Side-chain changes in a minibinder against the UPF0311 protein EYQ34_01415

The target is the bacterial UPF0311 protein EYQ34_01415, or possibly one domain of it: MCQACAMATEHLEVEHLFTLDLQVAEGVQVVKGGPHGTRIIAEVEGGSFTGERMSGRVVSPGGDWVTARSDRSLQLDVRLTLVTDDDAVILMQYKGIGDPNLGVARSAPQFETGDDRYGWINNVQGVGVGTLHPGGGVTYEVYSLTQMP

The starting design is a helical minibinder of 69 residues: SKKEKAEELAAEKLEEVFKKNPEGLGGQFNKIVDEVKEETEDIEDEELDDEDYILIVTLLAYYGPEALQ

Here is the predicted structure of the unmutated complex.
């Protein structure tokens, strides 16, 4: 038994990037009865993100291609376009798992931009924690596992 | 309709769960689905299967009422 393995049960260090709120378009598309059961396709038409180092809005197009799995969990597959308050365009995409009984979602976002001001984000591995709130919807807190410059 | 009533009940039950559990659903998702199904069984203007009830509660919880439009 490796002693280092026993000592590695501490915590991962993370740094907060932003709080994300998504605005879903009216209506969803549903594929029911397919070979993977029910799929949900939700258009994201807007939203906002707010953080100490970056803030801005979510713009169209974007979406969430969800699989409703047989154990009632959700497999999320999201692509978003972020525009910072100083006009940088950043692609954000993630897979994730929704657990309806706990009312949470957990995700692994990654980012892409050609804007030098935000180039540090290209090498960030994110962790998203989504929590349901009254009235419906999910607020995501997004963290970095990679030390930001 | 049956669907419209199910949507109304799910929204009410979700709101009540959130009032008691501000940190999510407190493990109540399946209970909400089952209760909405049971409380709409006597409405006969359309058929809803188990996946329909799950979908209604899921969409309301994760995306809000706009997803049902």
């Amino acid at each position: 038994m490796c002693q280092a393995c026993a000592m590695a049960t501490e915590h991962l260090e993370v740094e907060h990037l932003f709080t994300l709120d998504l605005q879903v378009a009216e209506g969803v598309q549903v594929v029911k009865g397919g070979p993977h059961g029910t799929r949900i396709i939700a258009e994201v038409e807007g939203g906002s993100f707010t953080g100490e180092r970056m803030s801005g809005r979510v713009v169209s197009p974007g979406g969430d291609w969800v699989t409703a799995r047989s154990d009632r969990s959700l497999q999320l597959d999201v692509r978003l376009t972020l525009v910072t308050d100083d006009d940088a365009v950043i692609l954000m995409q993630y897979k994730g798992i929704g657990d309806p009984n706990l009312g949470v979602a957990r995700s692994a976002p990654q980012f892409e931009t050609g804007d030098d001001r935000y180039g540090w984000i290209n090498n960030v591995q994110g962790v998203g924690v989504g929590t349901l709130h009254p009235g419906g919807g999910v607020t995501y807190e997004v963290y970095s596992l990679t030390q930001m410059p | 309709s049956k669907k419209e009533k199910a949507e109304e009940l799910a929204a009410e039950k979700l709101e009540e769960v959130f009032k008691k559990n501000p940190e999510g659903l407190g493990g109540q998702f399946n209970k909400i689905v089952d209760e909405v199904k049971e409380e709409t069984e006597d409405i006969e203007d359309e058929e809803l299967d188990d996946e329909d009830y799950i979908l209604i509660v899921t969409l309301l919880a994760y995306y809000g009422p706009e997803a049902l439009q």

The site on the target comprises strand residues, including V24, V30, T38, I40, A42, R72, L74 and L132, and loop residues, including V28, K32, P100, N101 and P134. All structures and binding outcomes here come from computation, not measurement. Each trial changes the best design so far, called the parent, and is compared with it. Changes always refer to the binder.

1. L25F+A61V alters a loop leucine resting on target G103 and L132, and a helix 3 alanine whose backbone hydrogen-bonds to target G137. The resulting binder is predicted to grip about as firmly as the parent, which is retained. F25 keeps the leucine's partners and V61 reaches target L132, but binder Y62 loses that residue, so gains and losses may cancel.

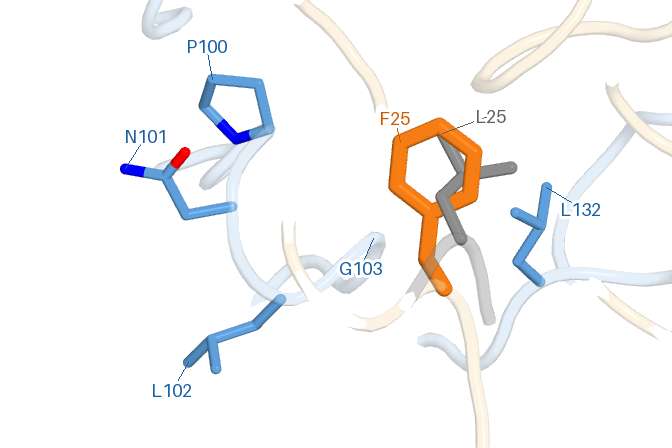
L25F beside target G103 and L132, with the old side chain gray, the new one orange and target residues blue. Throughout, dashed lines are the polar contacts of just the one model drawn; only those that persist from model to model count as bonds in the text.

2. Y62F removes the hydroxyl from a helix 3 tyrosine that packs against target L74, P100, L132 and V138 and hydrogen-bonds to the backbone of target D99 and V104. The change is predicted to help binding and is carried forward. F62 gives up the hydrogen bonds, keeps the packing and adds target G98. In these greasy surroundings, the bonds may not have repaid the cost of stripping water from the hydroxyl.

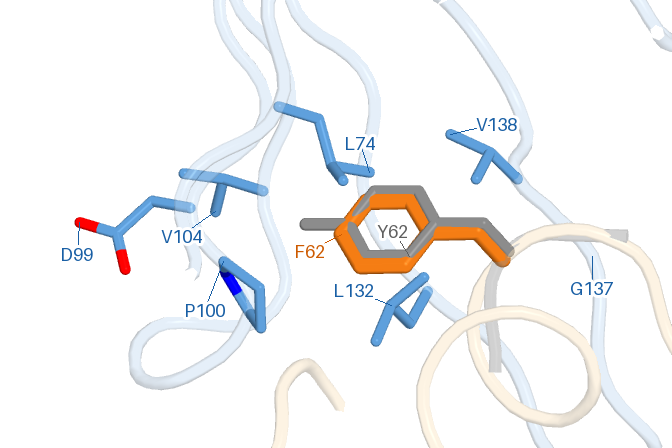
Y62F among target L74, D99, P100, V104, L132 and V138.

3. E51R+F62H replaces a helix 3 glutamate hydrogen-bonded to target T38, along with the phenylalanine just introduced. Predicted binding is reduced, and the parent stands. The binder shifts, R51 finds no steady partner, and H62 retains only target L132 from the former packing, adding a backbone bond to target G136. Either the charge reversal or the more polar ring could be responsible.

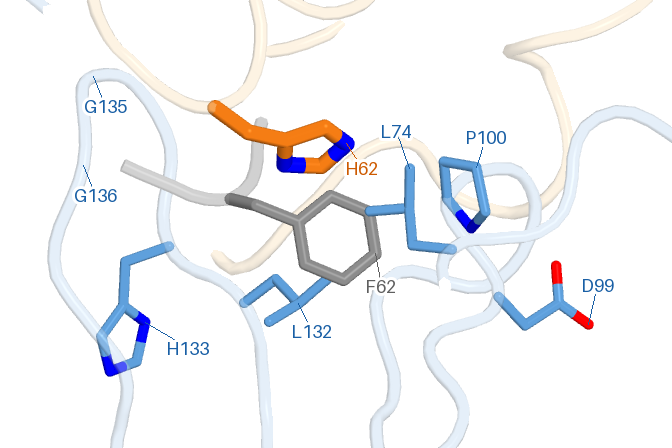
F62H with target L74, P100, L132 and G136.

4. Y63F alters a helix 3 tyrosine that lies on target V24 and A42 and hydrogen-bonds to target D64. The modelled complex seems about as tightly bound, so the parent is kept. In a shifted pose, F63 packs against target V28, I40 and A42, suggesting that nonpolar contact can stand in for the hydroxyl's bond.

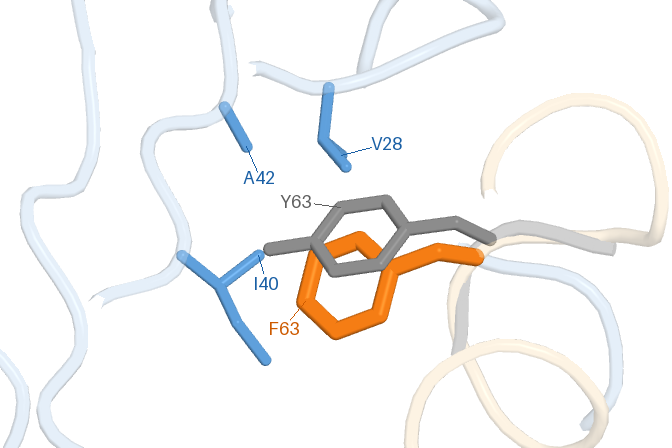
Y63F with target V28, I40 and A42, the old binder laid onto the new pose.

5. E66S shortens a loop glutamate that touches target E26 and forms a backbone hydrogen bond with target G27. The binder is expected to bind about as tightly, and the change is not adopted. S66 keeps the backbone bond but loses target E26, a contact between like charges that was probably worth little.

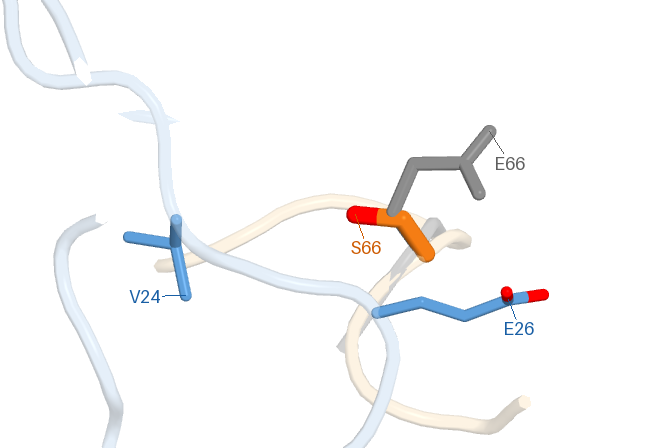
E66S near target V24 and E26.

6. N30W+A67Y enlarges a helix 2 asparagine hydrogen-bonded to target R72 and a loop alanine that grazes target G27 and V28. Binding is predicted to be looser, and both changes are dropped. W30 lies against target R72 and N101 without the bond to the arginine, while Y67 packs against target V24 and bonds to its backbone. Binder I54 and E66 lose contacts, perhaps displaced by the added bulk.

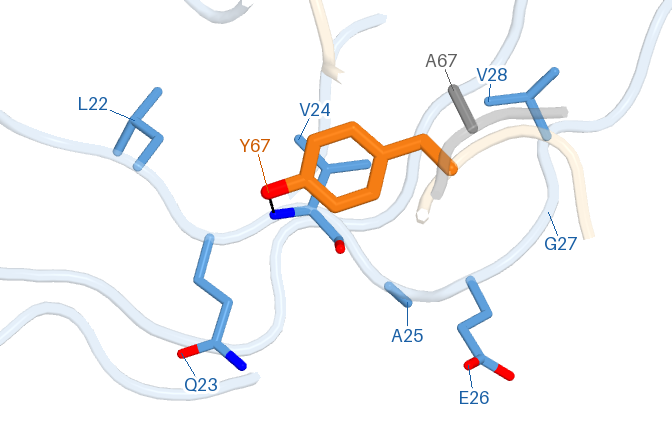
A67Y beside target V24, G27 and V28.

7. L59Q puts an amide in place of a helix 3 leucine covering target V28 and I40. This yields a weaker predicted grip and is discarded. Q59 still meets target V28 but not I40, and a polar group is presumably a poor match for this hydrophobic patch.

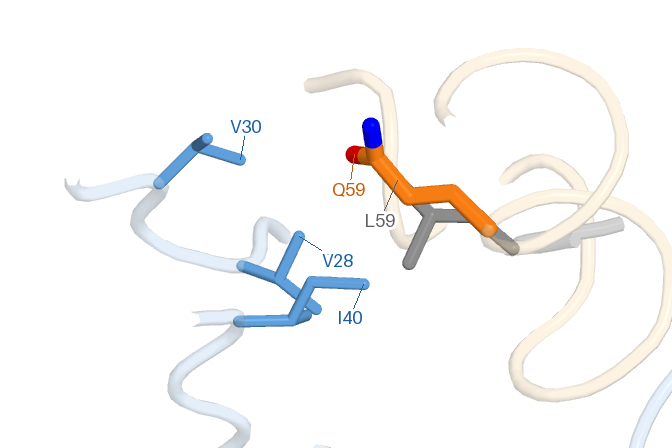
L59Q with target V28, V30 and I40.

8. L25I swaps the loop leucine on target L132 for its isomer. The change is computed to be roughly neutral, leaving the parent in place. I25 touches the same residue, so the branching of the side chain seems to matter little.

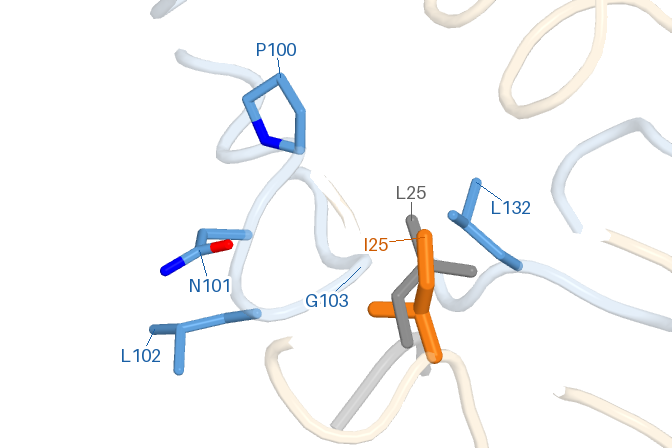
L25I near target G103 and L132.

9. F62I removes the ring lodged among target L74, G98, P100, L132 and V138. Predicted binding falls, and the phenylalanine stays. I62 packs only against target L132, with a backbone bond to target G137. Hydrophobicity alone appears insufficient without the ring's reach.

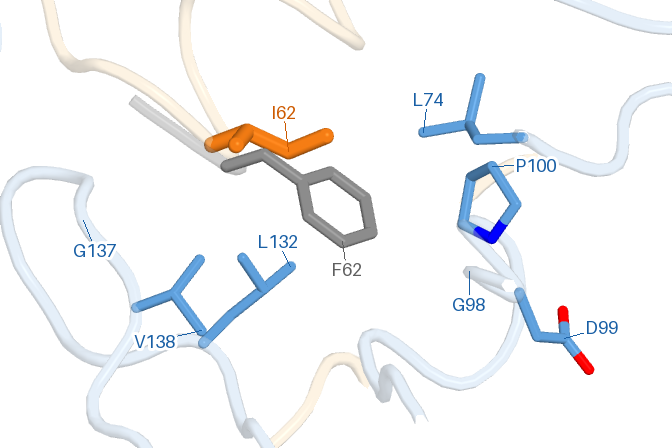
F62I among target L74, G98, P100, L132 and V138.

10. F29R replaces a helix 2 phenylalanine that lies against target R72, P100 and N101. The modelled complex seems more loosely bound, and the change is set aside. R29 keeps target P100 and N101 and hydrogen-bonds to the backbone of target R72. It probably fits less well than the ring, and it brings positive charge close to that arginine.

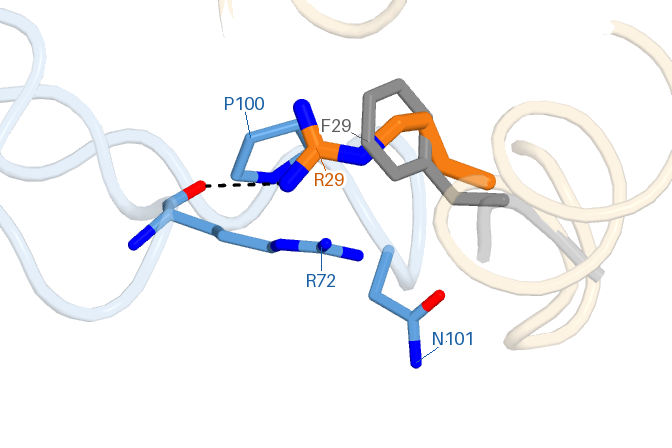
F29R with target R72, P100 and N101.

11. L25W places a large indole at the loop position touching target L132. The binder is predicted to bind more tightly and becomes the parent. The pose shifts, with W25 settling on target P134, binder G27 and N30 gaining backbone bonds to target N101 and R72 respectively, and binder F18 leaving target L132 and H133. Tryptophan's broad face suits proline and may stabilise this arrangement in a way the smaller residues did not.

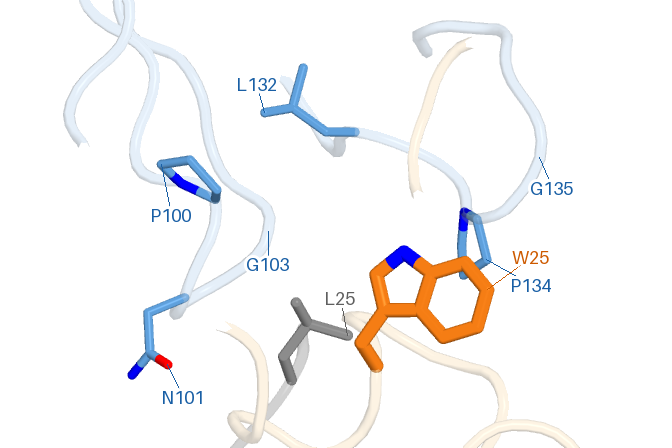
L25W with target N101, L132 and P134.

12. V57L lengthens a helix 3 valine that has no steady contact with the target. Predicted binding is far looser, so the valine remains. L57 has no steady partner either, yet the binder moves, W25 leaves target P134 and the newly gained backbone bonds disappear. The effect is presumably indirect, perhaps through the binder's internal packing.

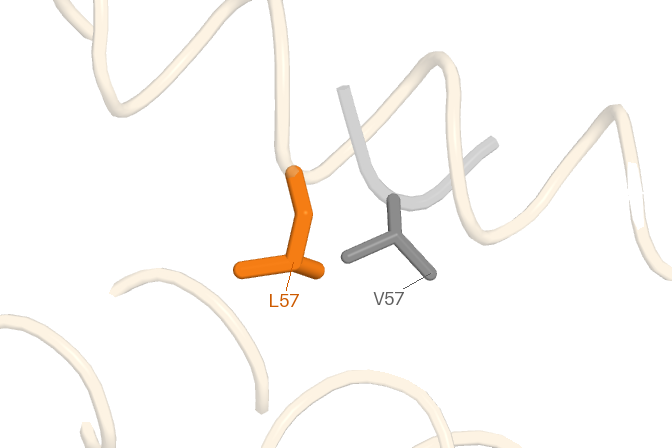
V57L, with no target residue close enough to be drawn.

13. V33Q alters a helix 2 valine packed against target R72. It yields a binder with a much weaker predicted grip and is rejected. Q33 keeps the contact and adds a hydrogen bond to the arginine, so the contacts do not explain the loss.

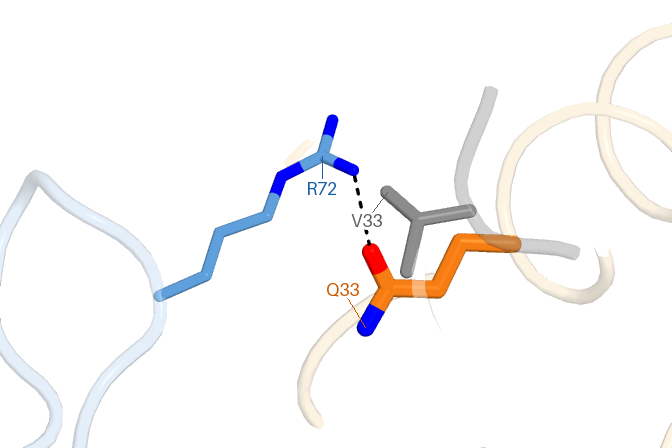
V33Q beside target R72.

14. G24Y adds a ring to a loop glycine that only brushes target P134. The change is predicted to hurt binding and is not kept. Y24 finds no steady partner, and binder G27 loses a hydrogen bond to target N101. The loop may depend on backbone angles that glycine adopts most easily.

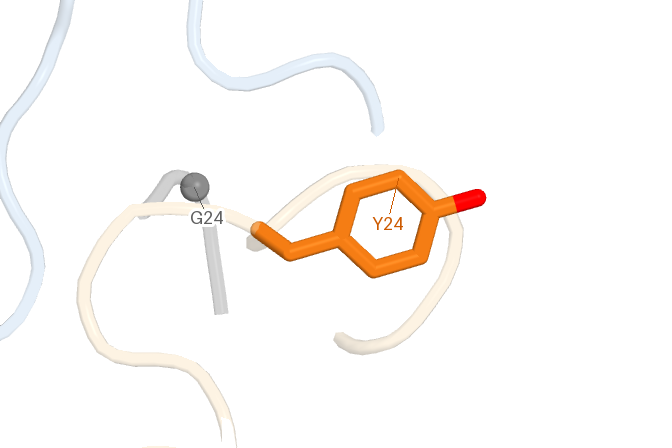
G24Y, with the old binder laid onto the new pose and no target residue close enough to be drawn.

15. F18L+I54T shrinks a helix 1 phenylalanine on target P134 and a helix 3 isoleucine on target S70 and R72. Predicted binding is enhanced, and the pair enters the parent. L18 still touches target P134 and T54 still touches target R72, while binder D50 gains a salt bridge to that arginine and binder F62 a backbone bond to target G136. Smaller side chains may allow a closer fit, though neither change can be credited separately.

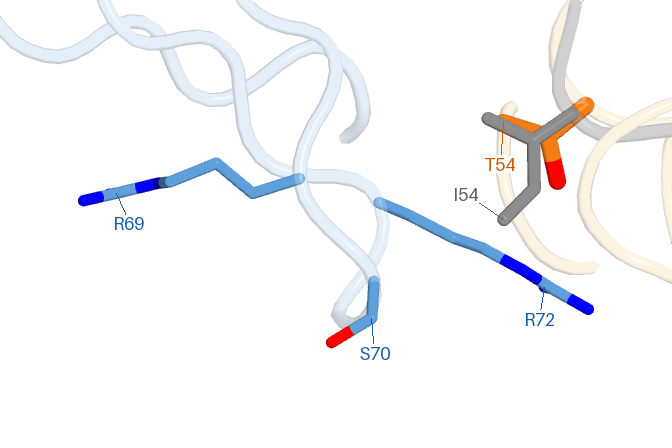
I54T with target R69, S70 and R72.

16. F29W enlarges the ring resting on target P100 and N101. The complex seems more loosely bound in the model, so F29 stays. W29 keeps these contacts and adds target R72, leaving no evident cause. Together with trial 10, this suggests a space best matched by phenylalanine.

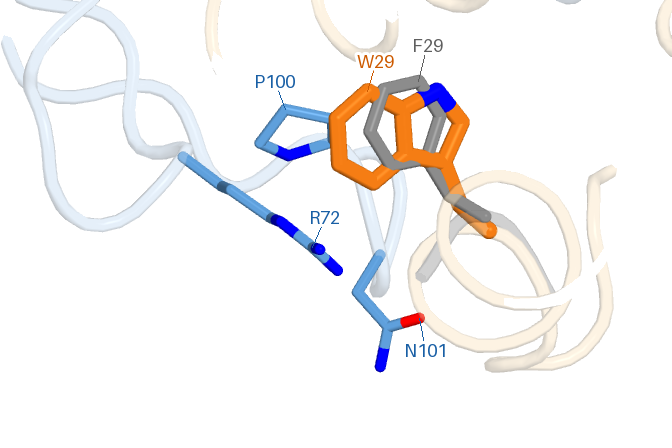
F29W with target R72, P100 and N101.

17. G27E+A67G alters a loop glycine whose backbone bonds to target N101 and a loop alanine resting on target V28. The binder is expected to bind far less tightly, and the parent is unchanged. E27 touches target L102 but loses the bonds to N101, while G67 scarcely reaches target V28. Either loss could account for the result.

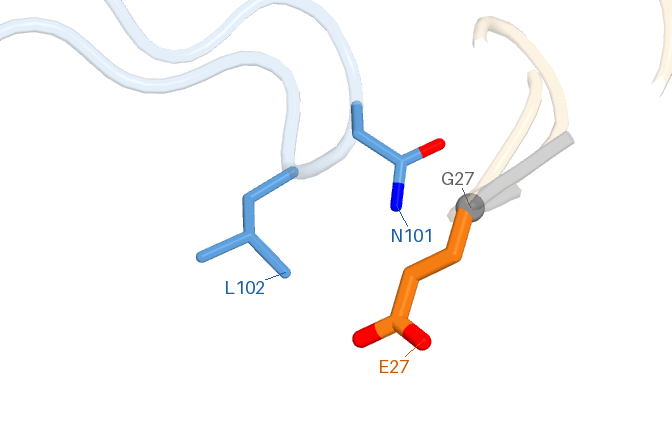
G27E beside target N101 and L102.

18. F62W enlarges the ring that now packs against target P100 and L132. Predicted binding is looser, and the change is dropped. W62 adds target G103, H133 and P134 and bonds to the backbone of target P100, but binder Y63 loses target V24. Despite its wider contact, the indole may be too large to sit without disturbing its neighbour.

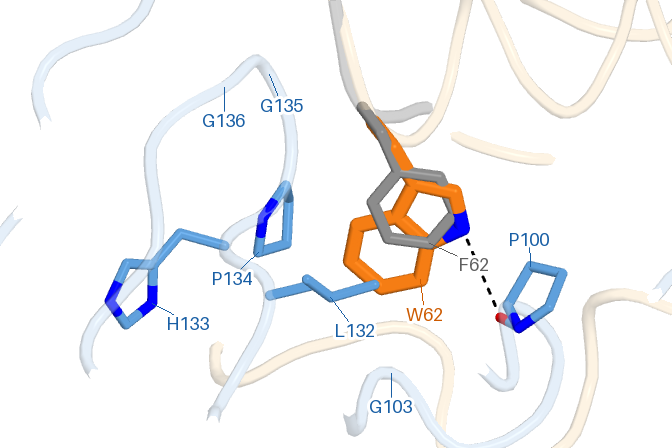
F62W among target P100, G103, L132, H133 and P134.

19. F62V puts a small branched residue at the same position, by target P100 and L132. The result is predicted to grip less firmly than the parent, which is retained. V62 keeps the backbone bond to target G136 but loses the packing, and binder Y63 again leaves target V24. Like isoleucine, valine is probably too short.

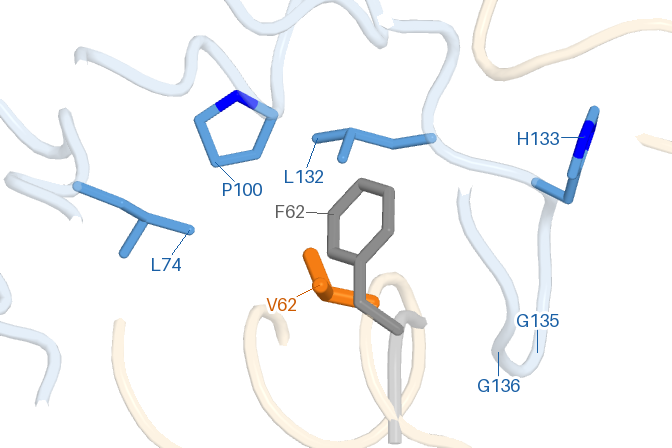
F62V with target L74, P100, L132 and G136.

The best design comes from trial 15 and carries F18L+L25W+I54T+Y62F. It is predicted to bind far better than the starting design, with a confidently modelled interface. Its sequence is: SKKEKAEELAAEKLEEVLKKNPEGWGGQFNKIVDEVKEETEDIEDEELDDEDYTLIVTLLAFYGPEALQ

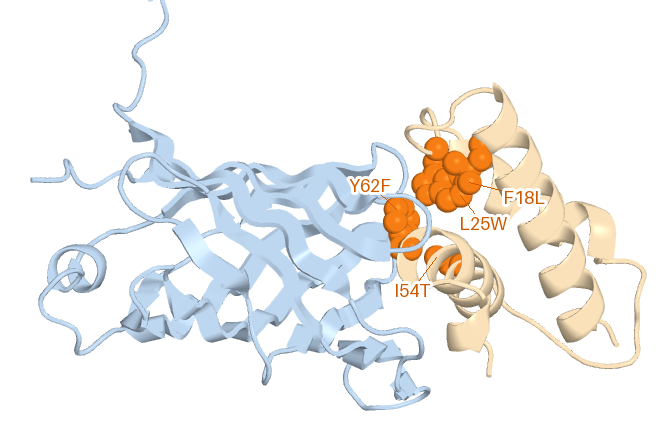
The whole final complex, with the target pale blue, the binder pale orange and side chains that differ from the start as orange spheres.

For this target, the predictions favor nonpolar side chains of well-matched size. Binder position 62, against target P100 and L132, prefers phenylalanine to tyrosine, isoleucine, valine or tryptophan. Binder position 29 also prefers phenylalanine, over target P100 and N101, whereas position 25 benefits from tryptophan on target P134. The patch around target V28 and I40 suits leucine at binder position 59 and either tyrosine or phenylalanine at 63.

Around this packing, the favored design bonds to target N101 through the backbone of binder G27, F29 and N30. It pairs binder D34 and D50 with target R72, and binder D52 with target K32. Binder L18 and T54 are favored together, and position 66 tolerates serine. The predictions argue against glutamine at binder positions 33 and 59, arginine at 29, added bulk at G24 or V57, and the paired changes tried at 67 with 27 or 30. Extra contacts or hydrogen bonds do not in themselves improve predicted binding.